Binder variants against a helical site on RuvC

A leucine projects from a helix of RuvC, the bacterial crossover junction endodeoxyribonuclease, and with a nearby phenylalanine forms a nonpolar patch that a 65-residue minibinder covers. All structures and outcomes here are predicted by computer, and none has been checked at the bench.

Target sequence: MIILGIDPGTARMGYGVIKEGKGSKLTLIESDVLVTHPDLTPENRLKFLFNNLNSIIKKHKPDVMVIERLFFNTNAKTAIAVGQARGICMLAAANRKVKVCDYTALEAKLVLTGYGRSDKKAMQEAVKNVFHLNSQVKSDDANDAVAMALCYVKKNGIGKLKAGESLKRKKSKRKDKPSETPSKKK

Starting binder: EITNFELRKMMEEEIRKILREGGFTEKEIDEIMEKIKKYSDGDLARLISLSAPEIAYAVKHNLPQ

The two are predicted to dock like this:
């Protein structure tokens, strides 16, 4: 099962592609942030996001897109921009017949750390630990998008991952499979 | 790759689909679509993130959401 997570925004949109395989094995396939150039018109920002999302969906063929649910915030302009970005994400999913789900940031924090007021560092560490990464996901936007996808797996996954049990057990006797990644130092 | 014109058409078609799945008649849908003809692409994108009754409410009260 392939899950596409989205952290919506018109200036910056994070995305993360994860796979749940046999034995509930979780793999981080790709994560990044789409950044719209500040000189683009609003309509061209939306077009850029749609075209890039369409390409990501075509490439990875996700079974579900998981978008952060819009919640009350303190900035009306941010709420408008998030709503526009969410609409474009939902359009791209509909265009490719991809199922859409959403969760709040609070739900993702509870799922990944067991604590709804977790800071960004705690969320980054939780994602790093789940995928056994050598380093944290570089962008907060990308990390939050991966967290959305993980929230879906926790709630709907075959093996049902417990947030505090698997995500926090660093000293469990796991092989260092992430170190097999041919990352070059020097 | 998609043009701005093509993207707008796709957004309009998706709004129609949302309304139709929400139980609106074709006459009601046509009336809503006529009112949103002058909406910006951003306003249409926001409507796509709403449920059918929320779209109808927003358009009736001339709200961008």
């Amino acid at each position: 099962m392939i899950i596409l997570g989205i952290d919506p925004g018109t200036a910056r949109m994070g995305y993360g592609v994860i796979k749940e395989g046999k034995g509930s094995k979780l793999t981080l396939i790709e994560s990044d942030v789409l950044v719209t150039h500040p000189d683009l018109t609003p309509e061209n920002r939306l077009k850029f996001l749609f075209n890039n999302l369409n390409s990501i969906i075509k490439k990875h063929k996700p079974d579900v897109m998981v978008i952060e649910r819009l919640f009350f915030n303190t900035n009306a302009k941010t709420a408008i921009a998030v709503g526009q970005a969410r609409g474009i994400c939902m359009l791209a999913a509909a265009n490719r017949k991809v199922k859409v789900c959403d969760y709040t940031a609070l739900e993702a924090k509870l799922v990944l750390t067991g604590y709804g007021r977790s800071d960004k560092k705690a969320m980054q560490e939780a994602v790093k630990n789940v995928f056994h990464l050598n380093s944290q996901v570089k962008s907060d936007d990308a990390n939050d998008a991966v967290a959305m996808a993980l929230c879906y797996v926790k709630k709907n996954g075959i093996g049902k991952l417990k947030a505090g049990e698997s995500l926090k057990r660093k000293k469990s006797k796991r092989k260092d499979k992430p170190s097999e990644t041919p990352s070059k130092k020097k | 790759e998609i043009t701005n014109f093509e993207l707008r058409k796709m957004m309009e078609e998706e709004i129609r689909k949302i309304l139709r799945e929400g139980g609106f008649t074709e006459k009601e849908i046509d009336e809503i679509m006529e009112k949103i003809k002058k909406y910006s692409d951003g306003d249409l994108a926001r409507l796509i993130s709403l449920s059918a009754p929320e779209i109808a409410y927003a358009v009736k009260h001339n709200l961008p959401q």

The binder's N-terminal loop and helix 1 lie across the target's Asn44, Lys47, Phe50, Asn51 and Leu91. Binder helix 3 follows the target helix from Ile80 to Leu91, passing Gly83 and Gly87. Each design makes replacements in the incumbent, the best binder so far, and is compared with it.

1. Glu14Val changes a helix 1 glutamate that rests against target Leu91. The design ranks higher and becomes the incumbent. Val14 keeps that contact, binder Met11 now reaches the same leucine, and binder Leu7 loses target Ile88. The gain may reflect local repacking in this background more than any need for valine.

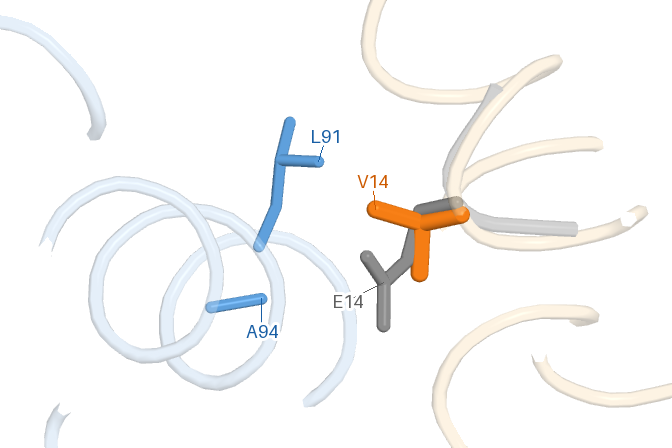
Glu14Val beside target Leu91 and Ala94, with the old side chain gray, the new one orange and target residues blue. In every panel, a dashed line is a polar contact in that particular model; the text goes by what most predictions agree on, which may be fewer bonds.

2. Arg46Phe + Ile48Leu alters helix 3, where the arginine touches target Ile80, Gly83 and Gln84, and the isoleucine target Gly87 and Leu91. The pair is predicted to be neutral and is not kept. Leu48 retains its partners, while Phe46 loses target Gln84, which gains a hydrogen bond from the backbone of binder Gly42. These shifts may offset each other.

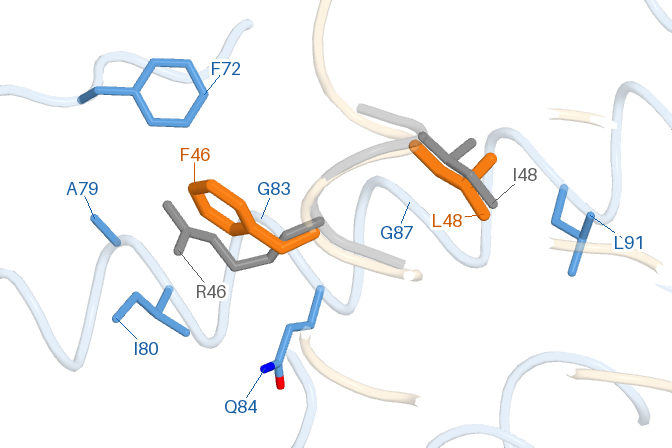
Arg46Phe + Ile48Leu with target residues including Ile80, Gly83, Gln84, Gly87 and Leu91.

3. Asp41Glu + Ser49Asn enlarges helix 3 residues that meet target Glu43 and Arg86, respectively. This design ranks far lower. Glu41 keeps its neighbor, and Asn49 adds hydrogen bonds to target Arg86 and the Gly83 backbone, so the contacts do not explain the drop. Repulsion between the glutamates or crowding at position 49 could contribute.

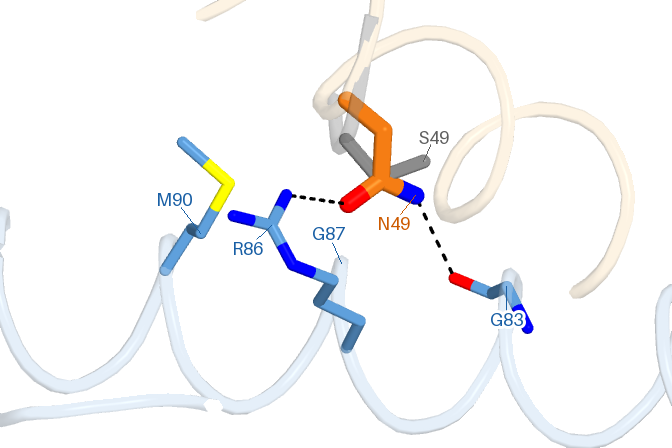
Ser49Asn among target Gly83, Arg86, Gly87 and Met90.

4. Glu1Met replaces the binder's first residue, which lies against target Asn51 and hydrogen-bonds to it. The replacement is predicted to impair binding. Met1 still touches the asparagine but loses the hydrogen bond, a plausible cost of exchanging a carboxylate for a nonpolar side chain.

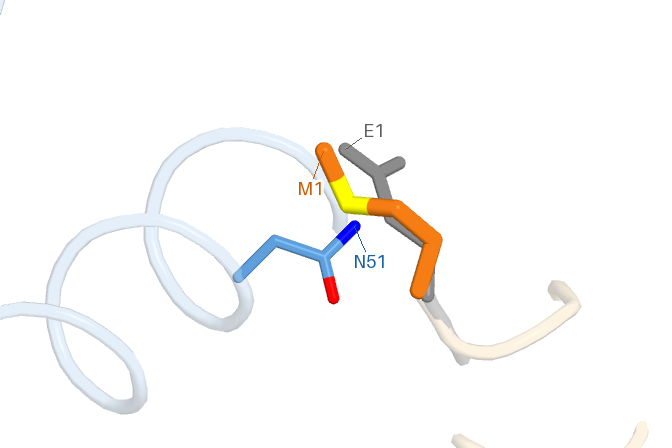
Glu1Met next to target Asn51.

5. Glu1Met + Leu7Met combines that replacement beside target Asn51 with one in helix 1, where the leucine contacts target Lys47 and Phe50. The combination underperforms in silico. Met7 keeps those partners and adds target Leu46, while Met1 again lacks the hydrogen bond. Glu1Met alone also ranks lower, so Leu7Met need not be at fault.

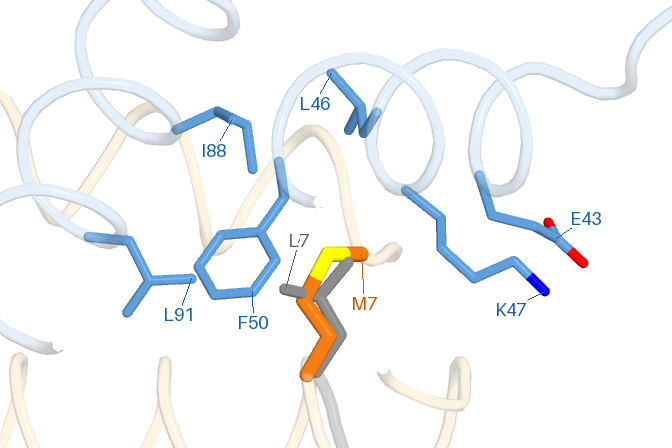
Leu7Met with target residues including Leu46, Lys47 and Phe50.

6. Ala45Asp changes a helix 3 alanine that sits against target Gln84 and Ile88. It is predicted to be strongly deleterious. The binder can no longer be placed reliably, so its new contacts are unknown. A larger, charged group probably fits poorly where a methyl meets isoleucine, since burying a carboxylate strips away its water.

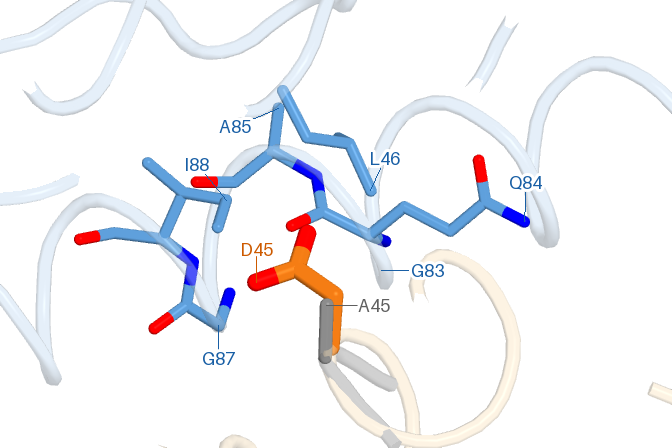
Ala45Asp overlaid on the incumbent's pose, near target Gln84, Gly87 and Ile88.

7. Ile2Val + Arg46His changes a loop isoleucine touching target Lys47, Phe50 and Asn51, and the arginine over target Ile80, Gly83 and Gln84. The design outperforms the incumbent in silico, and both replacements carry forward. Val2 loses target Lys47 but keeps Phe50 and the backbone hydrogen bond to Asn51, and His46 inherits the arginine's partners. Smaller side chains may fit more easily, although neither replacement can be credited alone.

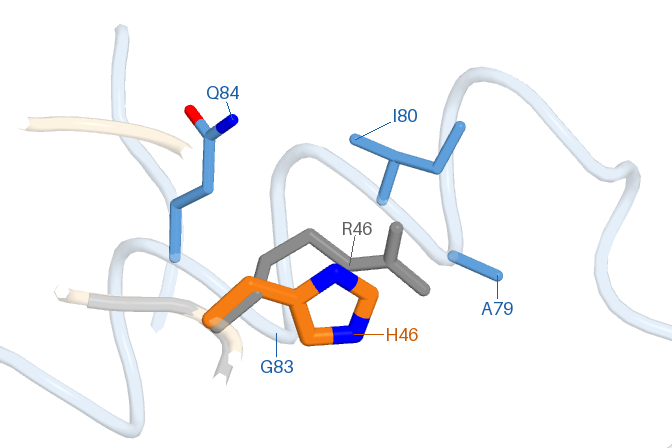
Arg46His beside target Ala79, Ile80, Gly83 and Gln84.

8. Val14Glu restores the starting residue where valine touches target Leu91. The ranking is essentially unchanged, and Val14 stays. Glu14 holds the contact, though binder Met11 loses target Leu91 and binder His46 loses target Ile80. Valine's earlier advantage thus seems to depend on the surrounding sequence.

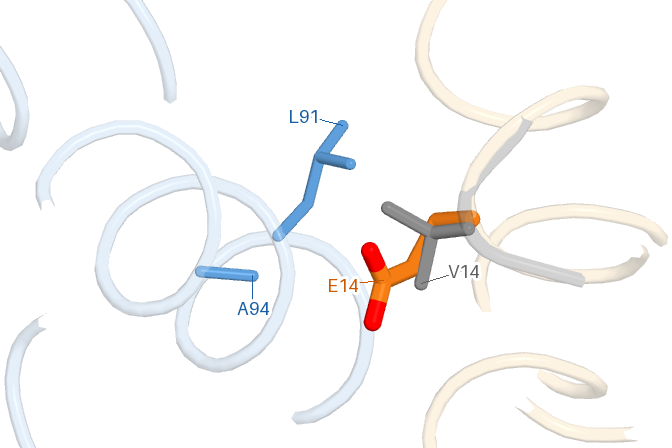
Val14Glu near target Leu91 and Ala94.

9. Ile48Val + Gln65Trp shortens the residue over target Gly87 and Leu91 and enlarges the C-terminal one, which grazes target Ile80 and Gln84. Together they are predicted to impair binding severely. Val48 no longer reaches target Leu91, Trp65 settles on target Ile80, and binder His46 loses target Gln84. Either lost nonpolar packing or the bulky indole could be responsible.

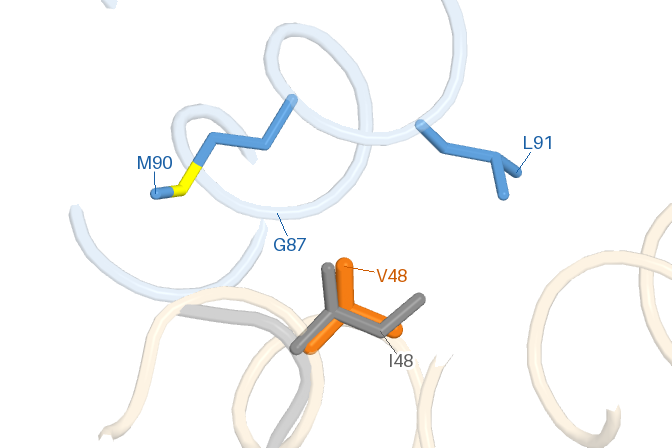
Ile48Val facing target Gly87, Met90 and Leu91.

10. Ile48Leu, now alone, moves the branch point of the side chain covering target Gly87 and Leu91. The design ranks lower. Leu48 keeps these partners, but binder His46 loses target Ile80 and Gln84. The altered shape may shift helix 3, a cost possibly absent or offset alongside Phe46 in design 2.

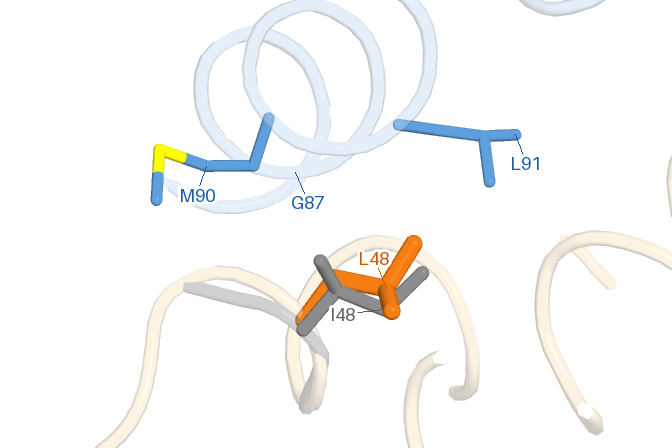
Ile48Leu facing target Gly87, Met90 and Leu91.

11. Val2Leu + Gln65Ile changes both ends of the binder: the valine touches target Phe50 and hydrogen-bonds through its backbone to Asn51, and the glutamine skims target Ile80 and Gln84. This pair underperforms by a wide margin in silico. Leu2 keeps the phenylalanine but loses the hydrogen bond, and Ile65 only brushes target Ile80. A displaced N-terminal loop is plausible, but Gln65 is also replaced in design 9, so its loss may matter.

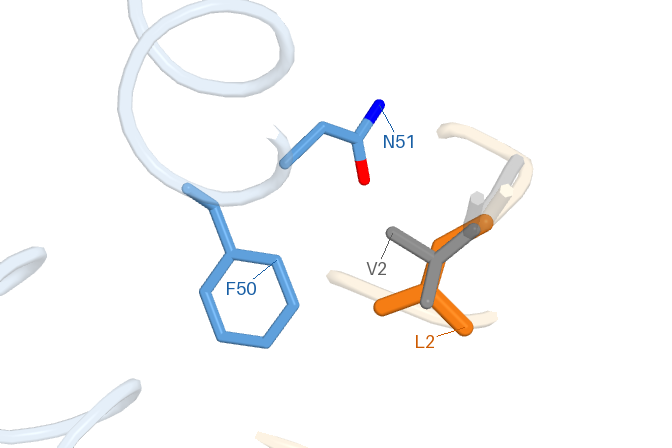
Val2Leu beside target Phe50 and Asn51.

12. Asp43Glu lengthens an acidic residue in binder helix 3 that has only marginal contact with target Gln84. The replacement is predicted to be beneficial and joins the incumbent. The glutamate's contact is just as marginal, leaving the gain unexplained by the interface. Glutamate's greater helix propensity might help steady the binder.

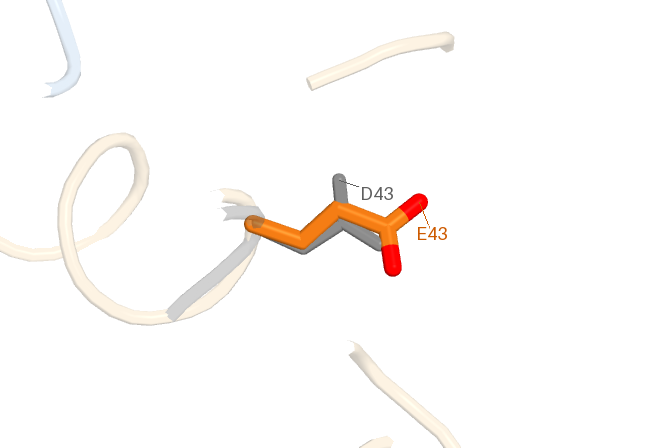
Asp43Glu on the binder, with no target residue near enough to draw.

13. Met11Phe puts an aromatic ring in helix 1, where methionine leans on target Leu91. The design ranks far below the incumbent. Phe11 touches target Ile88 as well as Leu91, but binder Ala45 loses the former and binder Ile48 the latter. The rigid ring may gain its place by pushing helix 3 away.

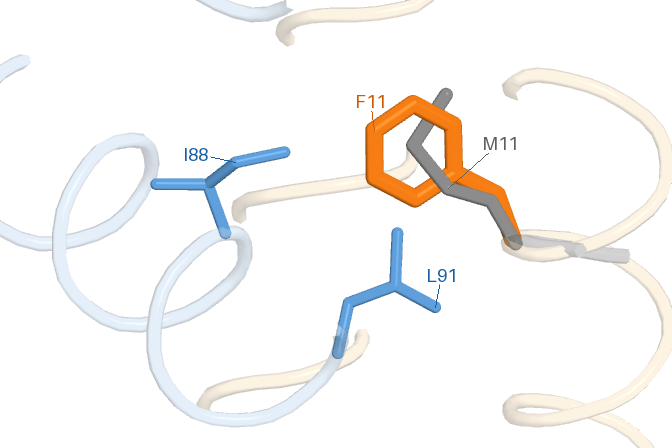
Met11Phe with target Ile88 and Leu91.

14. Met11Ile exchanges the same methionine on target Leu91 for a branched residue. The predicted effect is neutral, so Met11 remains. Ile11 preserves the contact, while binder Ala45 loses target Gln84 and binder Ser49 loses target Arg86. An aliphatic group of about methionine's size appears to be tolerated.

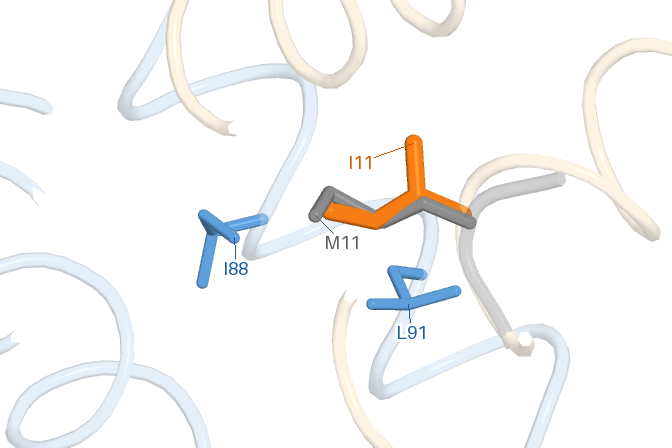
Met11Ile with target Ile88 and Leu91.

15. Asn4Met + Ile48Leu replaces a helix 1 asparagine that hydrogen-bonds to target Asn44 and touches Lys47, along with the isoleucine on target Gly87 and Leu91. The pair is predicted to be deleterious. Met4 meets target Glu43 and Lys47 without the hydrogen bond, and Leu48 keeps the same neighbors. The missing bond may cost something, but Ile48Leu already ranks lower alone.

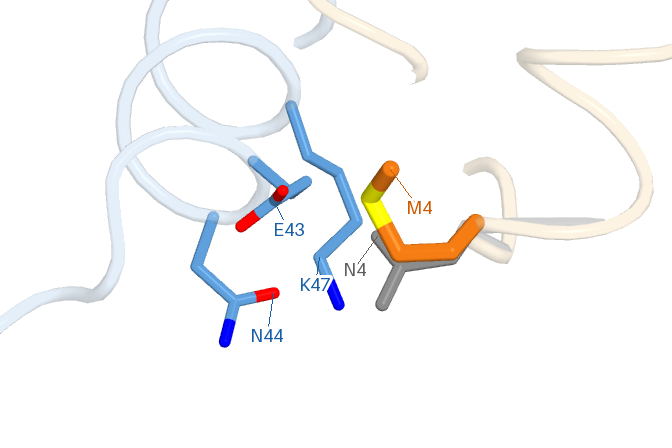
Asn4Met near target Glu43, Asn44 and Lys47.

The best overall is design 12, which carries Ile2Val + Glu14Val + Asp43Glu + Arg46His. It ranks far higher than the starting binder, and its interface is predicted with confidence.

Final binder: EVTNFELRKMMEEVIRKILREGGFTEKEIDEIMEKIKKYSDGELAHLISLSAPEIAYAVKHNLPQ

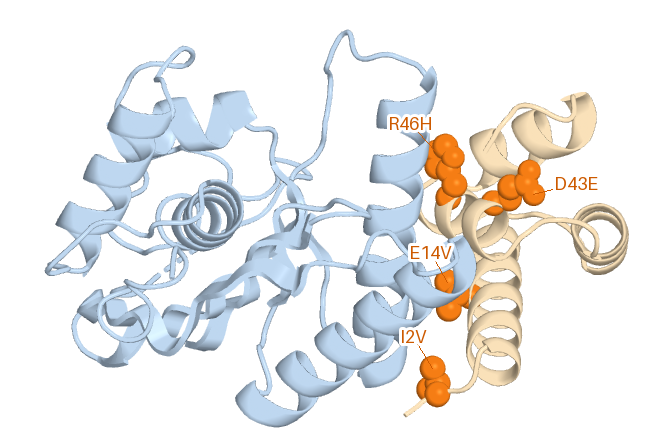
The final complex, with the target pale blue, the binder pale orange and side chains that differ from the start as orange spheres.

The predictions favor a binder that surrounds target Phe50 and Leu91 with moderately sized nonpolar side chains: Val2, Leu7, Met10, methionine or isoleucine at 11, and Val14, where glutamate can be tolerated. Along the target helix bearing Gly83 and Gly87, they favor a close fit from binder Ala45, His46, Ile48 and Ser49, with glutamate at binder position 43 on the fringe. The best model also hydrogen-bonds to target Asn51 through the Val2 backbone, to target Asn44 through Asn4, and to target Gln84 through the Gly42 backbone.

Single replacements argue against methionine at binder position 1, phenylalanine at 11, aspartate at 45 and leucine at 48. Paired replacements suggest, less firmly, avoiding Leu2 and Val48 and leaving Asn4, Asp41, Ser49 and Gln65 alone. Overall, the predictions reward keeping both binder helices seated more than adding contacts through larger side chains.